# Designing a minibinder for a Kazal-like domain protein

The target is a Kazal-like domain-containing protein from Myxococcota, possibly just one domain of it.

Target sequence: MIRTLLIALALAGCSGPTPTPTPTPTPTPSPTPDPTPTPTAEPTAGSTPKADGASCLAPGDCQSGVCEGEGCGPDRPGTCAAKARACTRDLRPYCGCDGQTFRTSGSCPGQRFSARSECP

Its site combines a loop, T88 through L91, with a strand, T101 through T104, and the loop residue S105. Two arginines, R89 and R103, offer charge and hydrogen bonds, while L91 offers a hydrophobic surface.

The starting binder, 92 residues long: QSRLERLARRFAELLLENLTNVNADYIANWIRDEVAEITGGGSRAETREVFRRIRQLAREQPPERRERLLRIVERIIRAWEEENGEELFPGQ

Structure prediction before any mutation:
Amino acid sequence: MIRTLLIALALAGCSGPTPTPTPTPTPTPSPTPDPTPTPTAEPTAGSTPKADGASCLAPGDCQSGVCEGEGCGPDRPGTCAAKARACTRDLRPYCGCDGQTFRTSGSCPGQRFSARSECP
Amino acid sequence: QSRLERLARRFAELLLENLTNVNADYIANWIRDEVAEITGGGSRAETREVFRRIRQLAREQPPERRERLLRIVERIIRAWEEENGEELFPGQ
């Protein structure tokens, strides 16, 4: 048994002059653009990135994006350094804090490291 | 000229001894600075010639090293091109 149900289009002319505009309380969907919270994009510590020469734990702590020096934990912080600077013209191994050997200037490691040698 | 040739050979040898995880931006800047010092200001043509020679020396390596060295050299060339906003070898 097949029963075909066709539902006709309900046409409803919804045109009617609005009577008196009652000043209904305006919905305030205005999201208060409280300029506040926006930092929630991430766990960015609520402080300005630091200038060259300041102590740092991660590249994001530094205006330059460079946090370098021996030490991988908070007990031995790194130092913010300029991205463009004079570096000795050599090629030296470092053991990165991620366990990967990297090679760059002996005077400009450019990141945190655990040793001035290849990783074991 | 012969100083630029020695420069290219020096970098090719340096990279042969350091086939892993070399900072390409650092090496590109080092080559640029050396060319500028040799030539009294550096030109694109002289820099291009040094990179051409390094790449040629890499292509002449035994198969065991050639591919790795070429990959490093191409990374360094790209680092230079990004820094300078132009292709080093236009038109291939």

All complex structures here are computed, and effects on binding are inferred from them rather than measured. Every swap is in the binder. Each candidate is built on and compared with the working design, the best so far, and its swaps are discarded unless it does better.

## E34R/E37M

Binder E34 and E37, on helix 2, both form salt bridges with target R89. Should we expect E34R/E37M to leave binding intact, or change it?

Prediction: Change it, much for the worse. No reliable complex emerges. One negative charge is reversed and the other removed, probably turning attraction to R89 into repulsion.

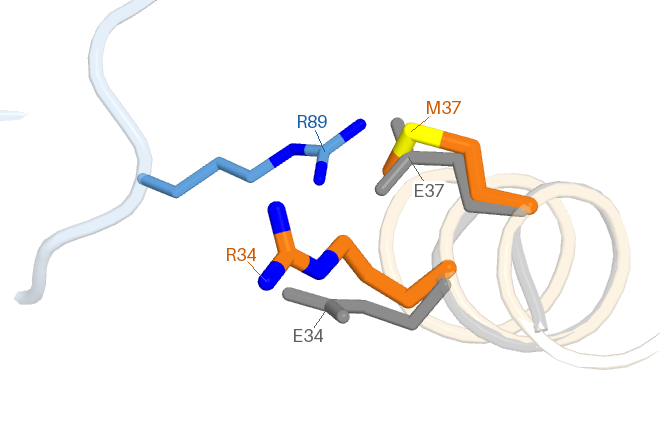
E34R/E37M overlaid on the earlier pose near target R89, with old side chains gray, new ones orange and the target blue. Only one of the repeated predictions is pictured each time, with dashes for its possible hydrogen bonds; a bond that most other predictions lack is treated as absent in the text.

## T20D/Y26H/W30Q

The binder's loop residue T20 hydrogen-bonds to target R103. On helix 2, Y26 hydrogen-bonds to the backbone of target T88 and D90 and rests against D90, L91, T104 and S105, while W30 covers target R89 and D90. What is the likely effect of T20D/Y26H/W30Q?

Prediction: Likely a large loss in binding. The binder's placement becomes uncertain. Aspartate could suit an arginine, but histidine and glutamine probably cover less surface than the large aromatics.

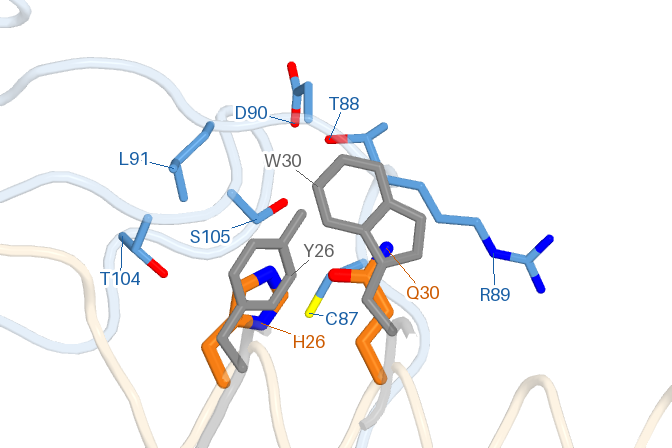
Y26H/W30Q beside target C87 through L91, T104 and S105.

## E13R/L16A/V73I

Binder E13 and L16 on helix 1 and V73 on helix 4 have no lasting contact with the target. Would E13R/L16A/V73I improve the working design?

Prediction: Yes, an improvement, and this becomes the working design. The new residues also stay off the target, so their contacts do not explain the gain.

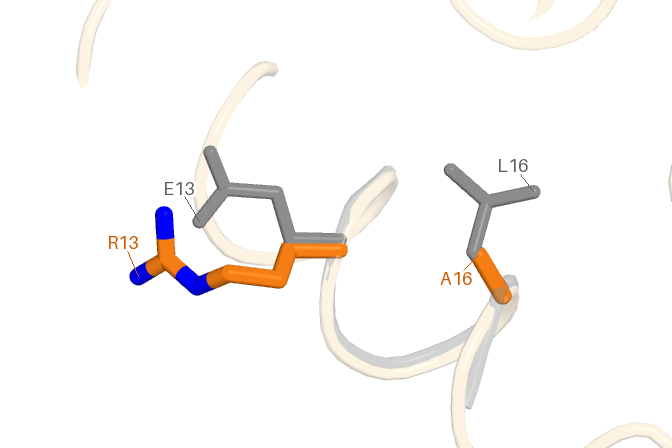
E13R/L16A, with no target residue near enough to draw.

## L14I/V22R

Binder L14 on helix 1 and V22 in the following loop both lean on target L91, and V22 also meets target R103. Is predicted binding better or worse after L14I/V22R?

Prediction: Far worse, with no dependable bound arrangement. Arginine plausibly fits poorly between a hydrophobic leucine and another positive charge, though isoleucine's different branching may also matter.

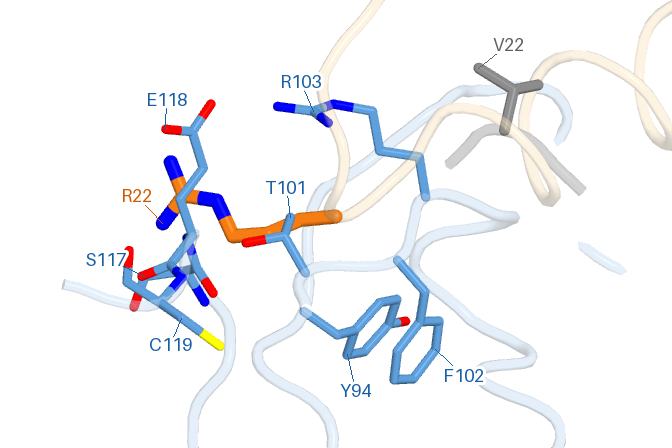
V22R overlaid on the earlier pose, near target residues including T101, F102 and R103.

## Q1R/R10E/A16L

Binder Q1 at the chain's tip and R10 and A16 on helix 1 make no steady contact with the target. Should we expect Q1R/R10E/A16L to preserve binding, or alter it?

Prediction: Alter it, much for the worse. The complex becomes uncertain, which direct contacts cannot explain. A16L only restores the starting residue, so the charge changes are the likelier suspects.

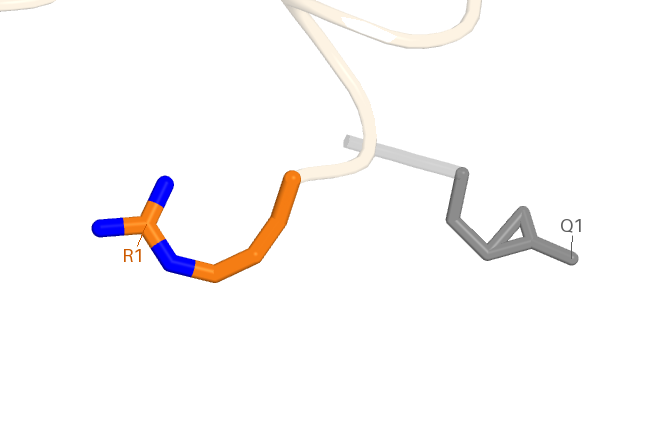
Q1R overlaid on the earlier pose, with no target residue nearby.

## V22W/N23H/Y26L

Binder V22 touches target L91 and R103, its loop neighbor N23 pairs backbones with R103, and binder Y26 spans the target's loop and strand. What is V22W/N23H/Y26L likely to do?

Prediction: Likely weaken binding greatly. No convincing pose remains. Tryptophan may crowd the valine's space, and leucine lacks tyrosine's hydrogen-bonding hydroxyl.

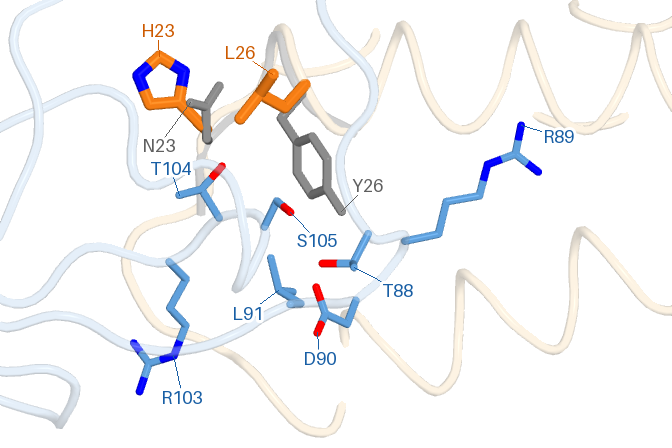
N23H/Y26L overlaid on the earlier pose, beside target T88 through L91 and R103 through S105.

## N21D/D33E

The binder's loop residue N21 touches target T101, hydrogen-bonds to its backbone and pairs backbones with target R103. Binder D33 on helix 2 grazes target R89. Would N21D/D33E be an improvement?

Prediction: No, a major setback, leaving the binder without a trustworthy position. Aspartate lacks asparagine's side-chain hydrogen-bond donor, which may loosen the hold on T101, but D33E could contribute.

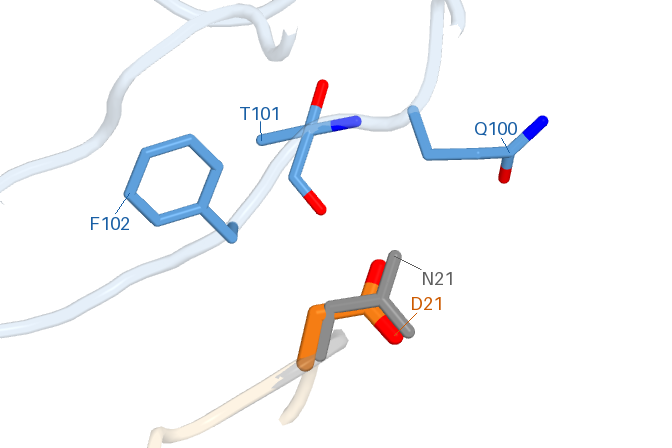
N21D beside target Q100, T101 and F102.

## L14A/N21P/Y26R

Binder L14 and Y26 both contact target L91, while binder N21 lies along the target strand. Should the binder hold better or worse after L14A/N21P/Y26R?

Prediction: Much worse, and no clear complex forms in the model. Alanine probably uncovers L91, proline restricts the backbone and removes its amide hydrogen, and arginine replaces a packing ring with a flexible charge.

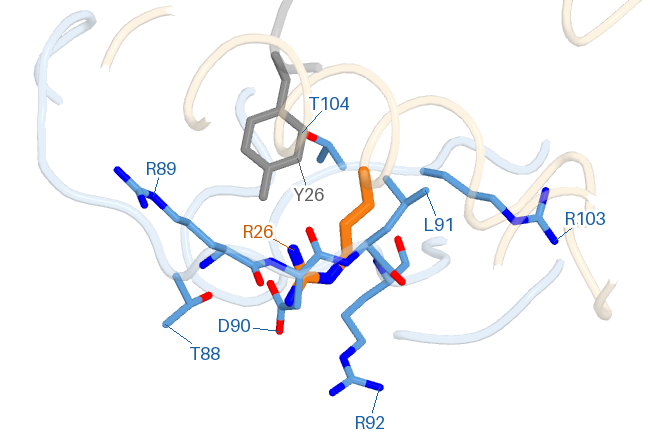
Y26R overlaid on the earlier pose, beside target T88 through R92, R103 and T104.

## N18A/N21D/V22F

In the binder's loop, N18 and V22 sit against target L91 and R103, and N21 engages target T101 and R103. Should we expect N18A/N21D/V22F to leave binding as it is, or shift it?

Prediction: Shift it sharply downward. The docking is unreliable. Lost packing at 18, a lost donor at 21 and extra bulk at 22 could each disturb this loop.

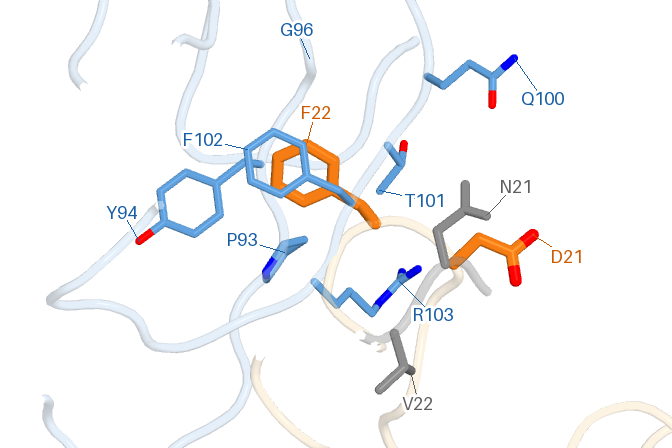
N21D/V22F overlaid on the earlier pose, near target residues including Y94 and Q100 through R103.

## Y26V/E34R/E37W

On the binder's helix 2, Y26 bonds to the target loop's backbone, and E34 and E37 pair with target R89. What is the likely effect of Y26V/E34R/E37W?

Prediction: Likely a steep loss in binding, with no credible placement. Valine is probably too short to do tyrosine's job, and neither acid remains to attract R89.

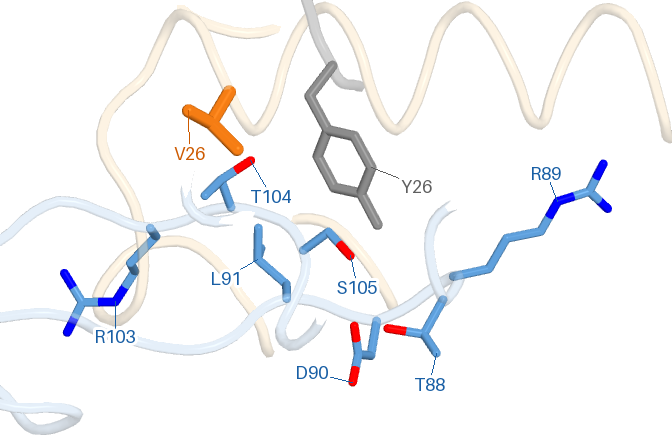
Y26V overlaid on the earlier pose, facing target T88 through L91 and R103 through S105.

## D33M/E37D

Binder D33 just brushes target R89, while binder E37, a helical turn away, forms a salt bridge with it. Would D33M/E37D improve on the working design?

Prediction: No, a setback. M33 packs against R89 and D37 keeps the bridge, but binder N21 stops packing against target T101. The shorter acid may shift the binder, or losing a negative charge may cost more than the new packing repays.

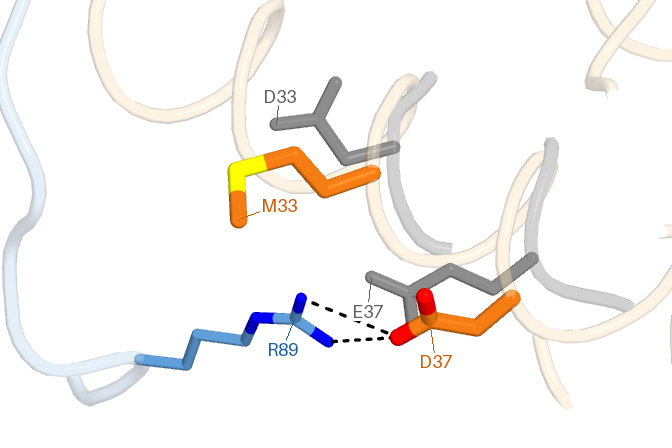
D33M/E37D beside target R89.

## Y26A/E34R/E37S

Binder Y26 nestles against target L91, T104 and S105, and the binder's two glutamates hold target R89. Is modelled binding stronger or weaker after Y26A/E34R/E37S?

Prediction: Far weaker. The model finds no secure fit. Alanine presumably leaves a gap where the ring sits, while R89 faces a like charge in place of its acidic partners.

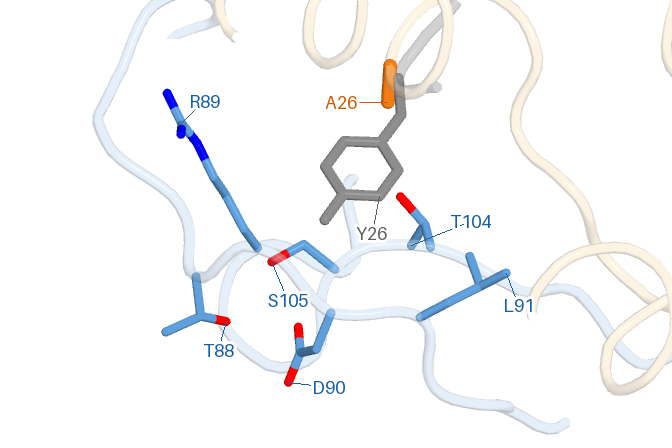
Y26A overlaid on the earlier pose, beside target T88 through L91, T104 and S105.

## N21Y/E34D

Binder N21 hydrogen-bonds to the backbone of target T101 and R103, and binder E34 bridges to target R89. Should we expect N21Y/E34D to leave binding intact, or change it?

Prediction: Change it, greatly for the worse. Y21 lies against target T101 and F102 and keeps the R103 backbone bond, and D34 retains the salt bridge. However, the T101 hydrogen bond disappears and binder V22 leaves target L91, suggesting that added aromatic contact cannot replace the loop's original fit.

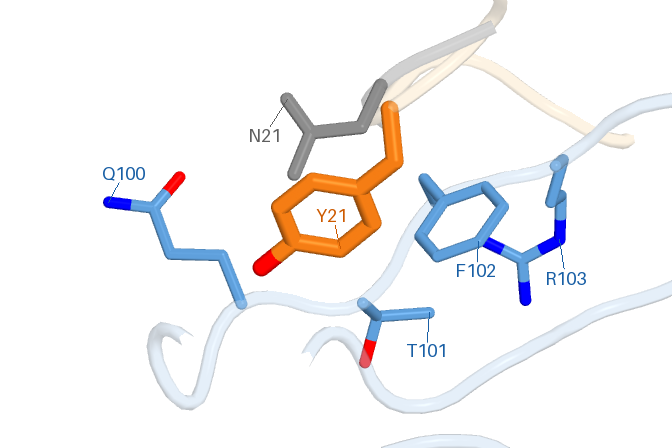
N21Y beside target Q100 through R103.

## A12V/R13E

Binder A12 and R13 sit on helix 1 with no persistent target partner. What is the likely effect of A12V/R13E?

Prediction: Likely a loss in binding. Neither replacement engages the target, so contacts offer no explanation. The result fits a preference for arginine at 13, but that position never changes alone.

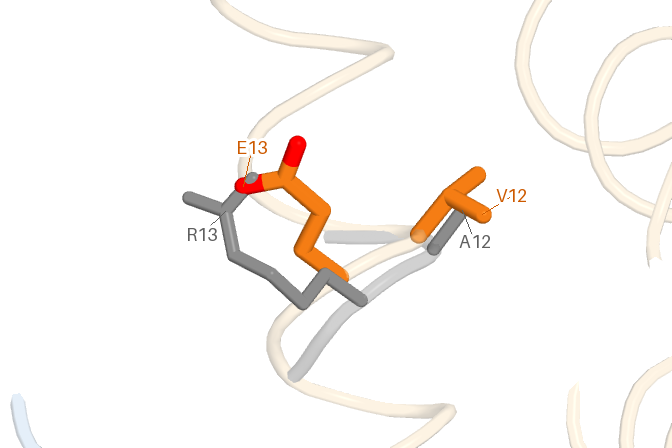
A12V/R13E, with no target residue close enough to show.

## W30K/E34W

Binder W30 lies over target R89 and D90, and binder E34 pairs with R89. Would moving to W30K/E34W improve the design?

Prediction: No, a severe setback, with the bound position in doubt. Lysine may repel R89, and a tryptophan one turn along probably replaces neither the original ring's packing nor the acid's charge.

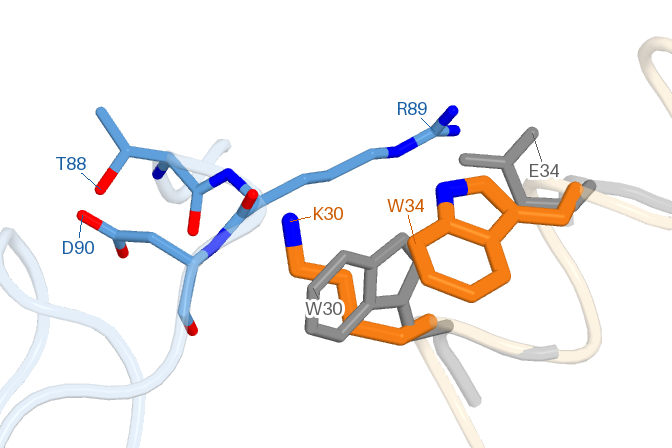
W30K/E34W overlaid on the earlier pose, beside target T88, R89 and D90.

## R10K/I72L

Binder R10 on helix 1 and I72 on helix 4 make no consistent target contact. Is predicted binding better or worse after R10K/I72L?

Prediction: Better, and both swaps are kept. Neither new residue settles on the target, and binder N21 even loses its hydrogen bond to target T101, so contacts leave the gain unexplained. That bond alone is therefore unlikely to account for the earlier losses involving position 21.

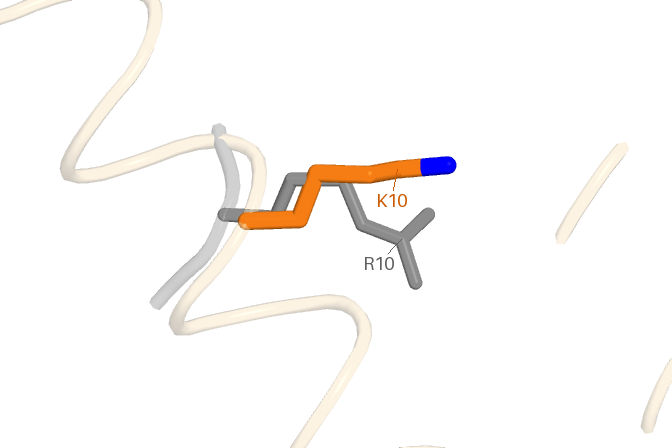
R10K, with no target residue in range.

## What this target wants from a binder

The best design overall carries R10K/E13R/L16A/I72L/V73I. It is predicted to bind far better than the start, with a confidently modelled interface.

Final sequence: QSRLERLARKFARLLAENLTNVNADYIANWIRDEVAEITGGGSRAETREVFRRIRQLAREQPPERRERLLRLIERIIRAWEEENGEELFPGQ

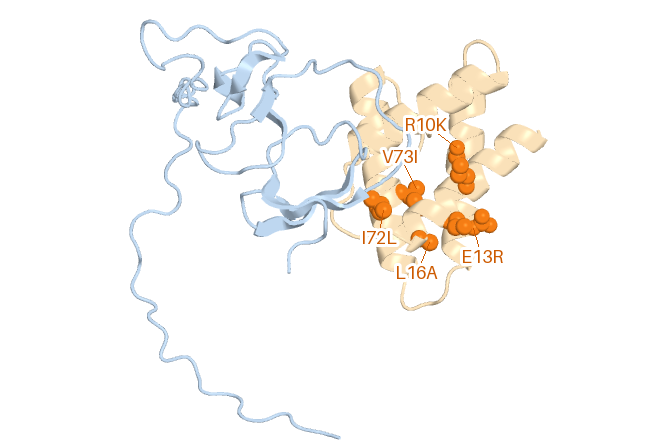
The final complex, with the target pale blue, the binder pale orange and side chains that differ from the start as orange spheres.

The predictions favor a binder loop that pairs with the target strand. Binder N21 and N23 bond backbone to backbone with target R103, and binder T20 adds hydrogen bonds to it. Around target L91 they favor close, mostly hydrophobic packing from binder L14, N18, V22, Y26 and I27. On helix 2 they favor tyrosine at 26 to bond with the target loop's backbone, tryptophan at 30 over target R89 and D90, and glutamates at 34 and 37 for R89.

They disfavor candidates that put positive charge near the target's arginines, add bulk at 21 or 22, put proline or aspartate at 21, replace either aromatic or shorten the glutamates. Because swaps always come in groups, these individual preferences are inferences. The predicted gains come from keeping the interface residues and adjusting helices 1 and 4 at positions off the target.